# Editing a minibinder against a Hydrogenophaga chaperone

The starting design is a helical minibinder of 86 residues that lies against a type III secretion system chaperone from Hydrogenophaga. Structures and outcomes here are all computed, so every statement about binding is a prediction from a modeled interface.

Target: MPLLTPDDVDTALDQATQAVPELGMVTRLDSSAWVLALASGHELLAEWADEPPRLVLTAPLGQPEPEHELAASRAALLHNAQWPEHGPLRVGRDDEGEWLLMTDLPASALQGPELPDQLLRFGAEQALWTLALQRIGQAASPGAAANPSAAPPMGPASALRA

Starting design: SEEEKIEELTDLFLSYPDDKEELIEILKRAEKSKDPEEKARWYKALKRFVWIFLVVNGFDSLVPDKLEKILKLIIKKVKKEKKEKE

The two are predicted to dock like this:
């Protein structure tokens, strides 16, 4: 069984973004961390981890309005409790209160043909959660949301701020 | 009626242009997928999107019985719009 190094991960990520334009651009932050700037405009962080060897993906989701934090937290807890259905996909908050989507990919994913689709699906989940957090309370006032065409207002999570 | 509420929620969901565009993109990826497991994973992401929308807006009571109906109706409406634009 070949052992993956951070350089192998860098090569796999670069090849995935070359093969699938929607993955946008990969930038290496340090020996074991990368930012993917998706064509959608979303950014996500990839980190190579040990024990077990895996690619950790972290994506910022933006902020719900303060009055909706309870509803958002409830939805996140309900989602996470369905872990047999969602696997490692989970919603949380960092120590600075930023809303995050997180998952990991086993080392085998980096060696297989499915890596581009796995990255794309995580980016899609990031986009979906970002939109959902912006929609809290909007169903009670549907007219107010009739023209929301702007991109999500929040920037990247704390890891991307680094 | 219950069927009228399902229709209203479907139309509300599809009234948000950004959400509709993302849903269309996920549907395209699911339909392009040659691998049945990959196709299922894309449809699962779509189902999760509808689930999140219902839960964050307090429509939890509809999830056990109506999520699949709402999802099917959303897909039907999106596919009908695509066909009419062609």
């Amino acid at each position: 069984m070949p052992l993956l190094t951070p350089d192998d991960v860098d090569t796999a990520l670069d090849q995935a973004t070359q093969a699938v334009p929607e993955l946008g651009m990969v930038t290496r932050l340090d020996s074991s961390a990368w930012v993917l700037a998706l064509a959608s405009g979303h950014e996500l962080l990839a980190e190579w981890a040990d024990e077990p060897p895996r690619l950790v993906l972290t994506a910022p989701l933006g902020q719900p309005e303060p009055e909706h934090e309870l509803a958002a937290s409830r939805a996140a807890l309900l989602h996470n409790a369905q872990w047999p259905e969602h696997g490692p996909l989970r919603v949380g908050r960092d120590d600075e209160g930023e809303w995050l989507l997180m998952t990991d990919l086993p080392a085998s994913a980096l060696q297989g043909p499915e890596l581009p689709d796995q990255l794309l699906r995580f980016g899609a989940e990031q986009a979906l959660w970002t939109l959902a957090l912006q929609r809290i309370g909007q169903a009670a006032s549907p007219g107010a949301a009739a023209n929301p065409s702007a991109a999500p207002p929040m920037g990247p999570a704390s890891a991307l701020r680094a | 009626s219950e069927e009228e509420k399902i229709e209203e929620l479907t139309d509300l969901f599809l009234s948000y242009p950004d959400d509709k565009e993302e849903l269309i993109e996920i549907l395209k990826r699911a339909e392009k997928s040659k691998d049945p497991e990959e196709k299922a994973r894309w449809y699962k992401a779509l189902k999760r999107f509808v689930w999140i929308f219902l839960v964050v807006n307090g429509f939890d009571s509809l999830v056990p019985d109506k999520l699949e109906k709402i999802l099917k109706l959303i897909i039907k409406k999106v596919k009908k719009e695509k066909k009419e634009k062609e």

The binder's third helix makes much of the contact, laying Trp42, Phe49 and Ile52 along the target helix that runs through Leu120, Leu128 and Ala132. Its second helix and the preceding loop meet the target around Leu131 and Arg135.

## Phenylalanine in place of Arg41

The binder's Arg41, on the third helix, rests against the target's Arg121, bringing like charges together. With phenylalanine there, the predicted effect on binding is positive, and this becomes the best design so far.

The ring still packs on Arg121, and the binder's Glu37 gains a salt bridge to that arginine. Relief of repulsion probably helps, although the binder's Lys44 loses its bridge to the target's Glu85.

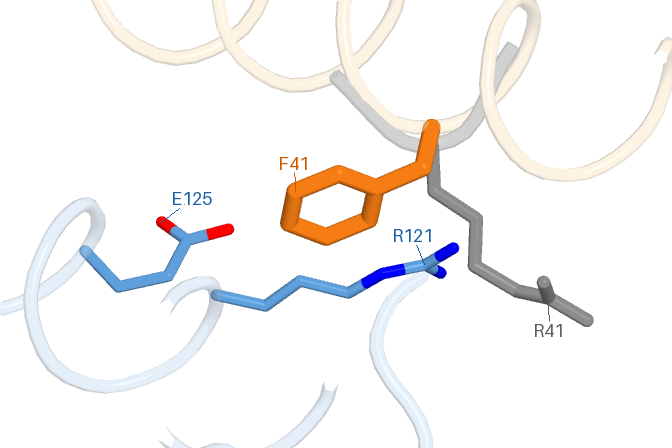
Phenylalanine (orange) in place of the binder's Arg41 (gray), with the target's Arg121 and Glu125 in blue. These views use one predicted model apiece and draw its polar contacts as dashes; a bond that most other predictions lack is treated as absent in the text.

## Leucine in place of Tyr16

Tyr16, in a binder loop, lies on the target's Arg135. After the edit to leucine, predicted affinity is much lower.

Leucine touches the target's Gln138 and Ala139 instead. The binder's Asp18 picks up a bridge to Arg135, while Glu37 loses its own to Arg121. An aromatic face likely suits the flat guanidinium group better than a branched chain does.

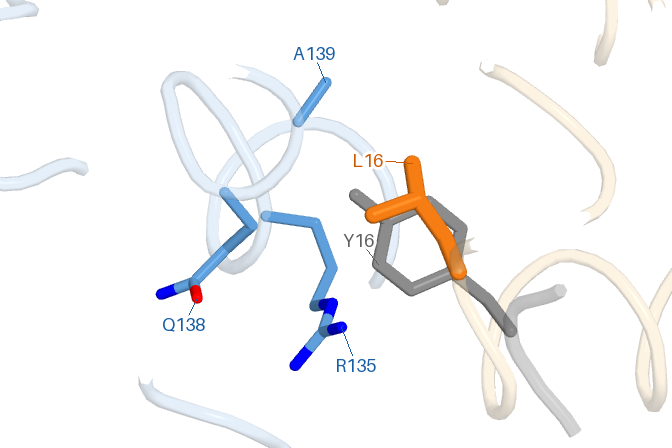
Leucine in place of Tyr16, near the target's Arg135, Gln138 and Ala139.

## Methionine in place of Phe41

The binder's Phe41 packs against the target's Arg121. In simulations of the complex, the methionine variant is predicted to bind less favorably than the best design so far.

Methionine keeps that contact, but the Glu37 bridge goes, and the binder's Asp35 and Glu38 come near the target's Glu114. Removing the positive charge may be only part of phenylalanine's advantage, with ring shape also contributing.

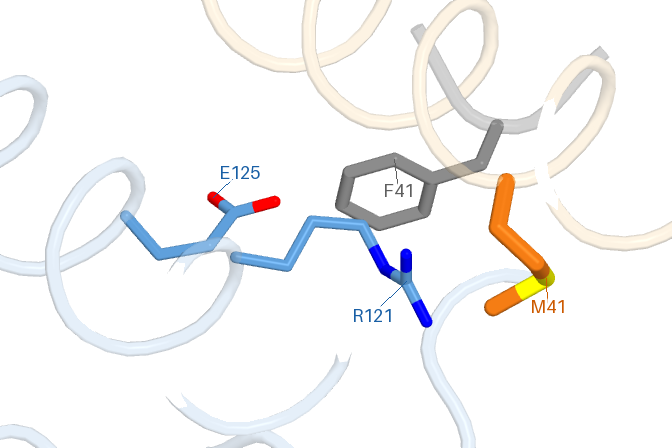
Methionine in place of Phe41, beside the target's Arg121 and Glu125.

## Isoleucine in place of Asp19

Asp19, on the binder's second helix, touches the target's Leu131 and forms a salt bridge with Arg135. For isoleucine, computed binding is far lower.

It still rests on Arg135 but cannot pair with the charge, and it misses Leu131. The lost bridge is the likeliest cost.

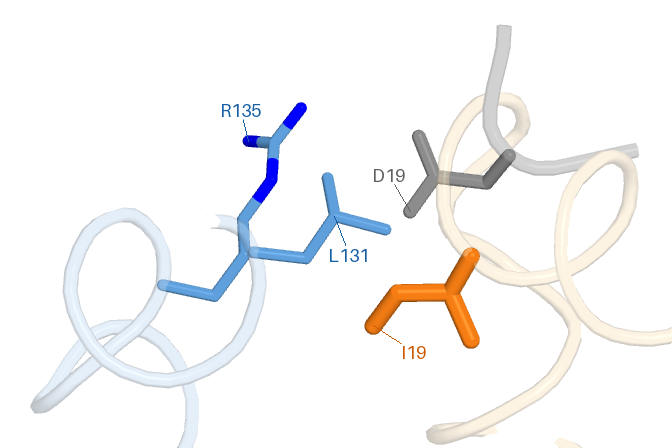
Isoleucine in place of Asp19, with the target's Leu131 and Arg135.

## Glutamine in place of Glu37

Glu37, on the binder's third helix, pairs with the target's Arg121. The binder bearing glutamine is predicted to hold the target less well than the best design so far.

Glutamine is similar in size but neutral, and finds no lasting contact, which suggests that the charge is what counts.

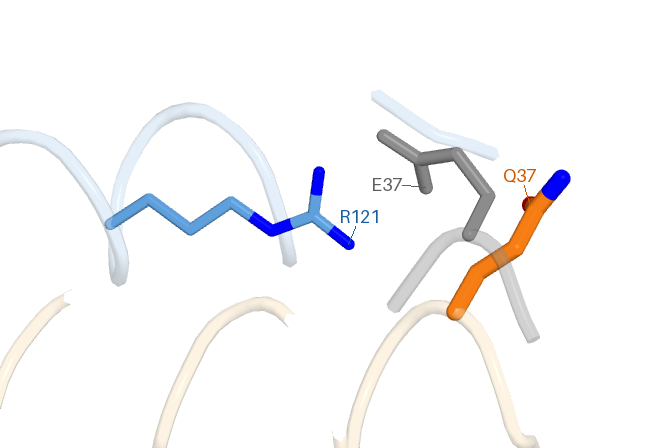
Glutamine in place of Glu37, near the target's Arg121.

## Isoleucine in place of Phe49

The binder's Phe49 covers the target's Leu128 and Leu131 from the third helix. With isoleucine, modeled binding deteriorates sharply.

The variant has no reliable placement on the target, so its contacts cannot be read. A smaller, beta-branched side chain plausibly fails to span the leucines.

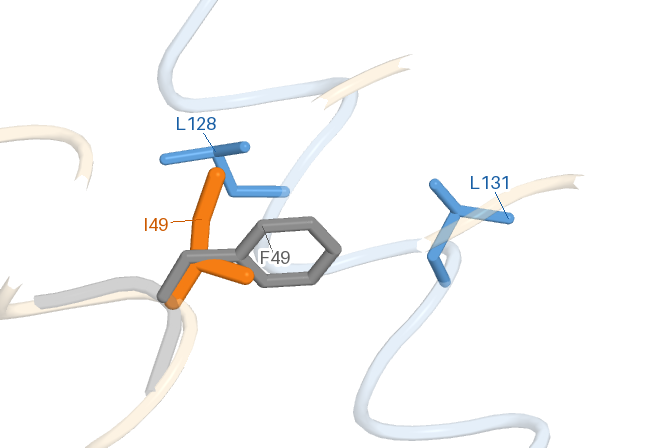
Isoleucine in place of Phe49, overlaid on the earlier design's pose, with the target's Leu128 and Leu131.

## Arginine in place of Glu37

This edit reverses the charge of the binder residue that bridges to the target's Arg121. Its predicted effect on binding is strongly negative.

Arginine makes no persistent contact. It fares worse than glutamine did, as one would expect if repulsion adds to the loss of the bridge.

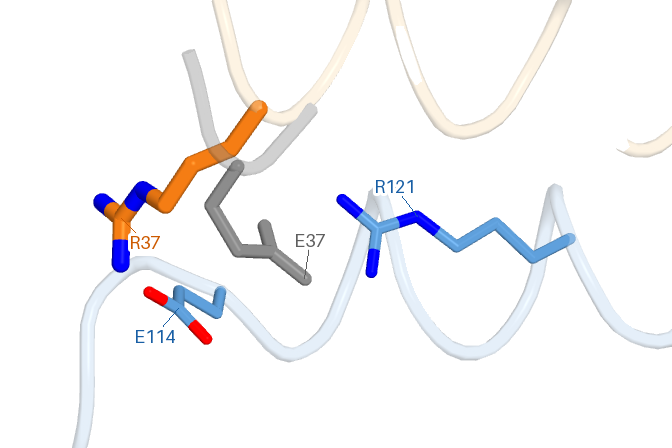
Arginine in place of Glu37, with the target's Glu114 and Arg121.

## Tyrosine in place of Arg48

Arg48, on the binder's third helix, leans on the target's His86 and pairs with Glu125. After the edit to tyrosine, computed affinity is far lower.

Tyrosine keeps touching both residues and adds hydrogen bonds to the target's His79 and Trp129. Yet the Glu125 bridge is gone, as is the binder's Glu37 bridge, and the added contacts apparently cannot replace them.

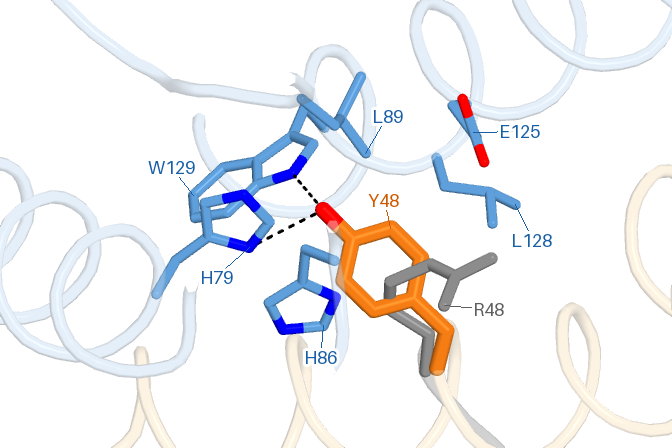
Tyrosine in place of Arg48, among the target's His79, His86, Glu125 and Trp129.

## Glutamate in place of Asp19, lysine in place of Arg48, serine in place of Asp60

These binder residues form salt bridges with the target's Arg135, Glu125 and Arg74, respectively. In simulations, the combined variant is expected to bind much less favorably than the best design so far.

No trustworthy pose emerges. The glutamate and lysine preserve charge but alter reach, while the serine, on the fourth helix, removes a charge. The loss cannot be assigned to any one edit.

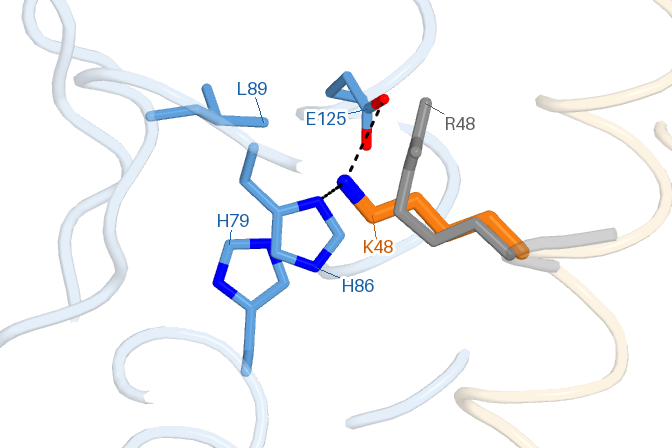
Lysine in place of Arg48, with the target's His79, His86, Leu89 and Glu125.

## Leucine in place of Ile52

Ile52, on the binder's third helix, sits against the target's Trp129 and Ala132. For leucine, predicted binding is higher, and this is now the best design so far.

Leucine retains those contacts and reaches the target's Leu128, while the binder's Lys44 regains its bridge to Glu85. Moving the branch one carbon outward probably fits this hydrophobic patch better, and leucine is also more comfortable in a helix.

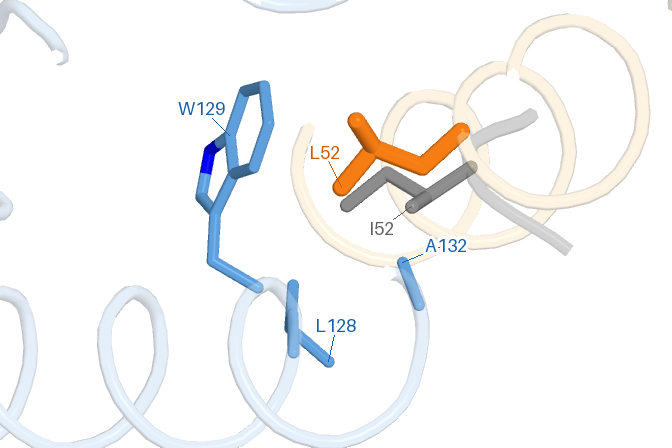
Leucine in place of Ile52, against the target's Leu128, Trp129 and Ala132.

## Glutamine in place of Glu8, histidine in place of Asn57, asparagine in place of Phe59

The binder's Glu8 has no steady partner. Its Asn57 hydrogen-bonds to the target backbone at Arg135 and Gly137 through Ala139, and its Phe59 rests on Ala139. The binder bearing all three edits is expected to hold the target far less well.

Histidine merely packs on Arg135, and neither other new residue makes lasting contact. Losing hold of this target loop may explain the result, though the edits cannot be separated.

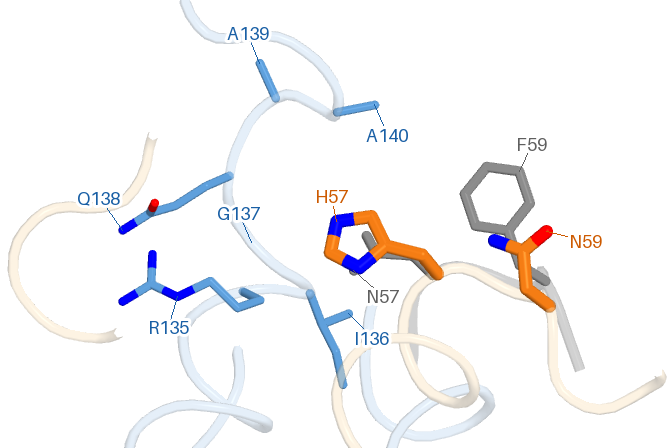
Histidine in place of Asn57 and asparagine in place of Phe59, along the target's Arg135 to Ala140.

## Glutamine in place of Asn57

Here the binder's Asn57, with its hydrogen bonds to the target loop, changes alone. Modeled binding holds about steady, and the best design so far keeps its place.

Glutamine packs on the target's Ala139 without those bonds, and the binder's Val56 gains contact with Ala132. The hydrogen bonds therefore seem dispensable, and are unlikely to explain the previous trial by themselves.

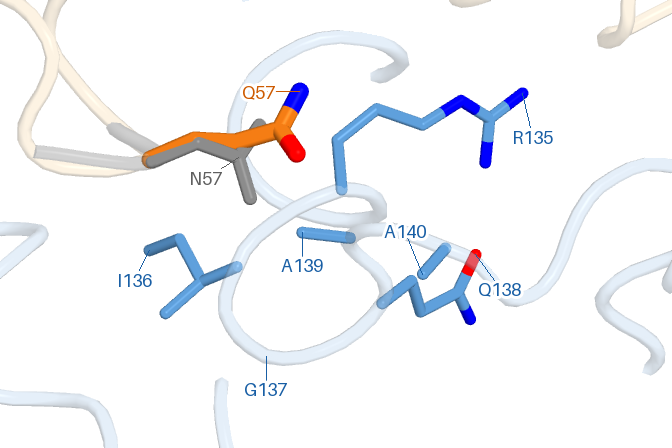
Glutamine in place of Asn57, beside the target's Arg135 to Ala140.

## Tryptophans in place of Glu4 and Glu7, glutamine in place of Tyr16

Both glutamates, on the binder's first helix, lack steady target contacts, while Tyr16 lies on the target's Arg135 and Gln138. The predicted effect of these edits is strongly negative.

The tryptophans find no partner, and glutamine only grazes the target. The binder's Asp18 takes over the Arg135 bridge from Asp19. This echoes the leucine trial at position 16, though the tryptophans may contribute.

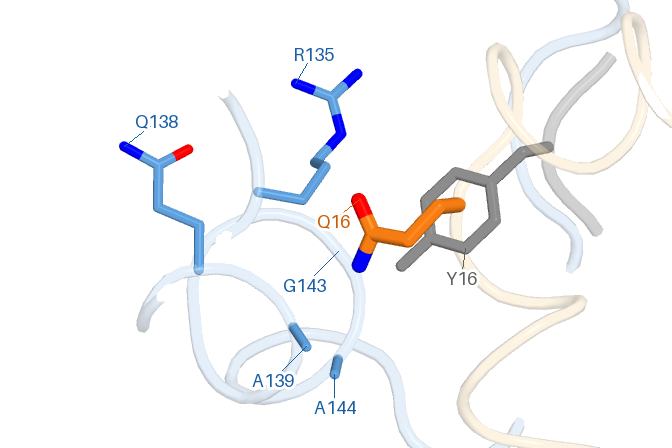
Glutamine in place of Tyr16, near the target's Arg135, Gln138 and Ala139.

## Threonine in place of Glu22

The binder's Glu22, on the second helix, lies across the target's Leu128 and Leu131. After the edit to threonine, predicted affinity is much lower.

Threonine reaches only Leu131, and the binder's Trp42 slips off the target's Arg121. A short, beta-branched residue probably covers this surface poorly.

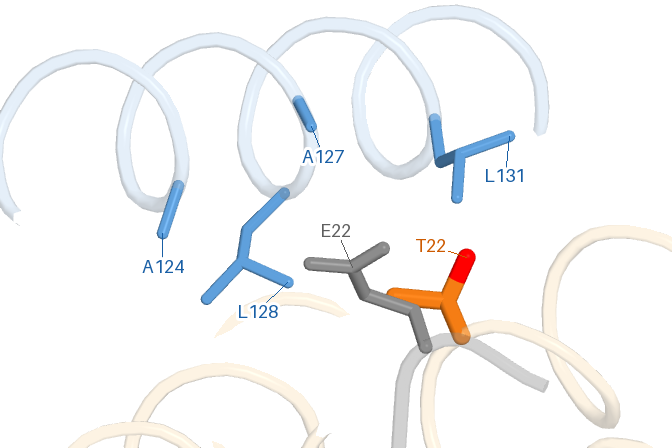
Threonine in place of Glu22, facing the target's Ala124, Ala127, Leu128 and Leu131.

## Glutamate in place of Asp18, tyrosine in place of Glu22, leucine in place of Ile26

Along the binder's second helix, Asp18 just brushes the target's Leu131, Glu22 lies on Leu128 and Leu131, and Ile26 touches Leu128. In simulations, the combined variant is predicted to bind more favorably than the best design so far, and it takes that design's place.

Glu18 packs on Leu131 and bridges to the target's Arg135. Tyr22 covers the target's Ala127 and both leucines and hydrogen-bonds to the backbone of Ala124, while Leu26 has no lasting contact. Longer reach at 18 and 22 plausibly helps, but no edit is tested alone.

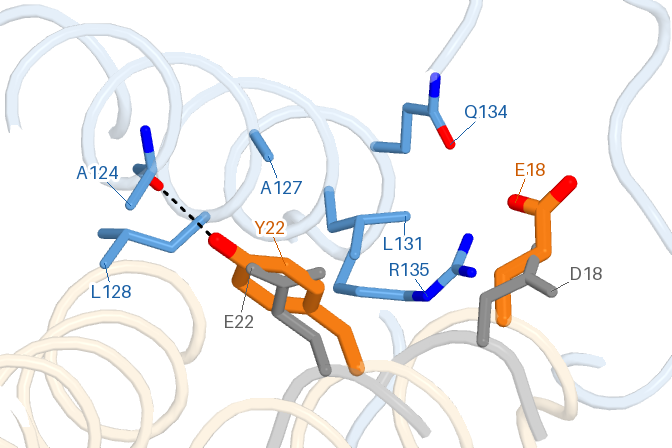
Tyrosine in place of Glu22 and glutamate in place of Asp18, with the target's Ala124, Ala127, Leu128, Leu131 and Arg135.

## The final design

The best design overall carries Glu18, Tyr22, Leu26, Phe41 and Leu52. It is predicted to bind far better than the start, with a confidently modeled interface.

Final design: SEEEKIEELTDLFLSYPEDKEYLIELLKRAEKSKDPEEKAFWYKALKRFVWLFLVVNGFDSLVPDKLEKILKLIIKKVKKEKKEKE

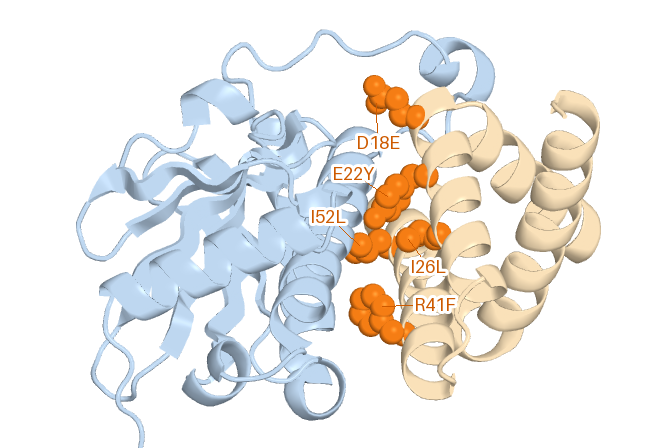
The final complex, with the target pale blue, the binder pale orange and side chains that differ from the start as orange spheres.

## What this target wants

The predictions favor thorough coverage of the target's hydrophobic stretch from Leu128 to Ala132, using the binder's Phe49 and Leu52, probably helped by Tyr22. Around it they favor complementary charges, with the binder's Glu37 facing Arg121, Arg48 facing Glu125, and Asp19, perhaps aided by Glu18, facing Arg135. Both target arginines also seem to prefer an aromatic neighbor, supplied by the binder's Phe41 and Tyr16. Binder position 57 accepts either asparagine or glutamine.

The predictions disfavor positive charge near the target's Arg121, smaller beta-branched residues at binder positions 22 and 49, and giving up these salt bridges, even in exchange for more packing and hydrogen bonds.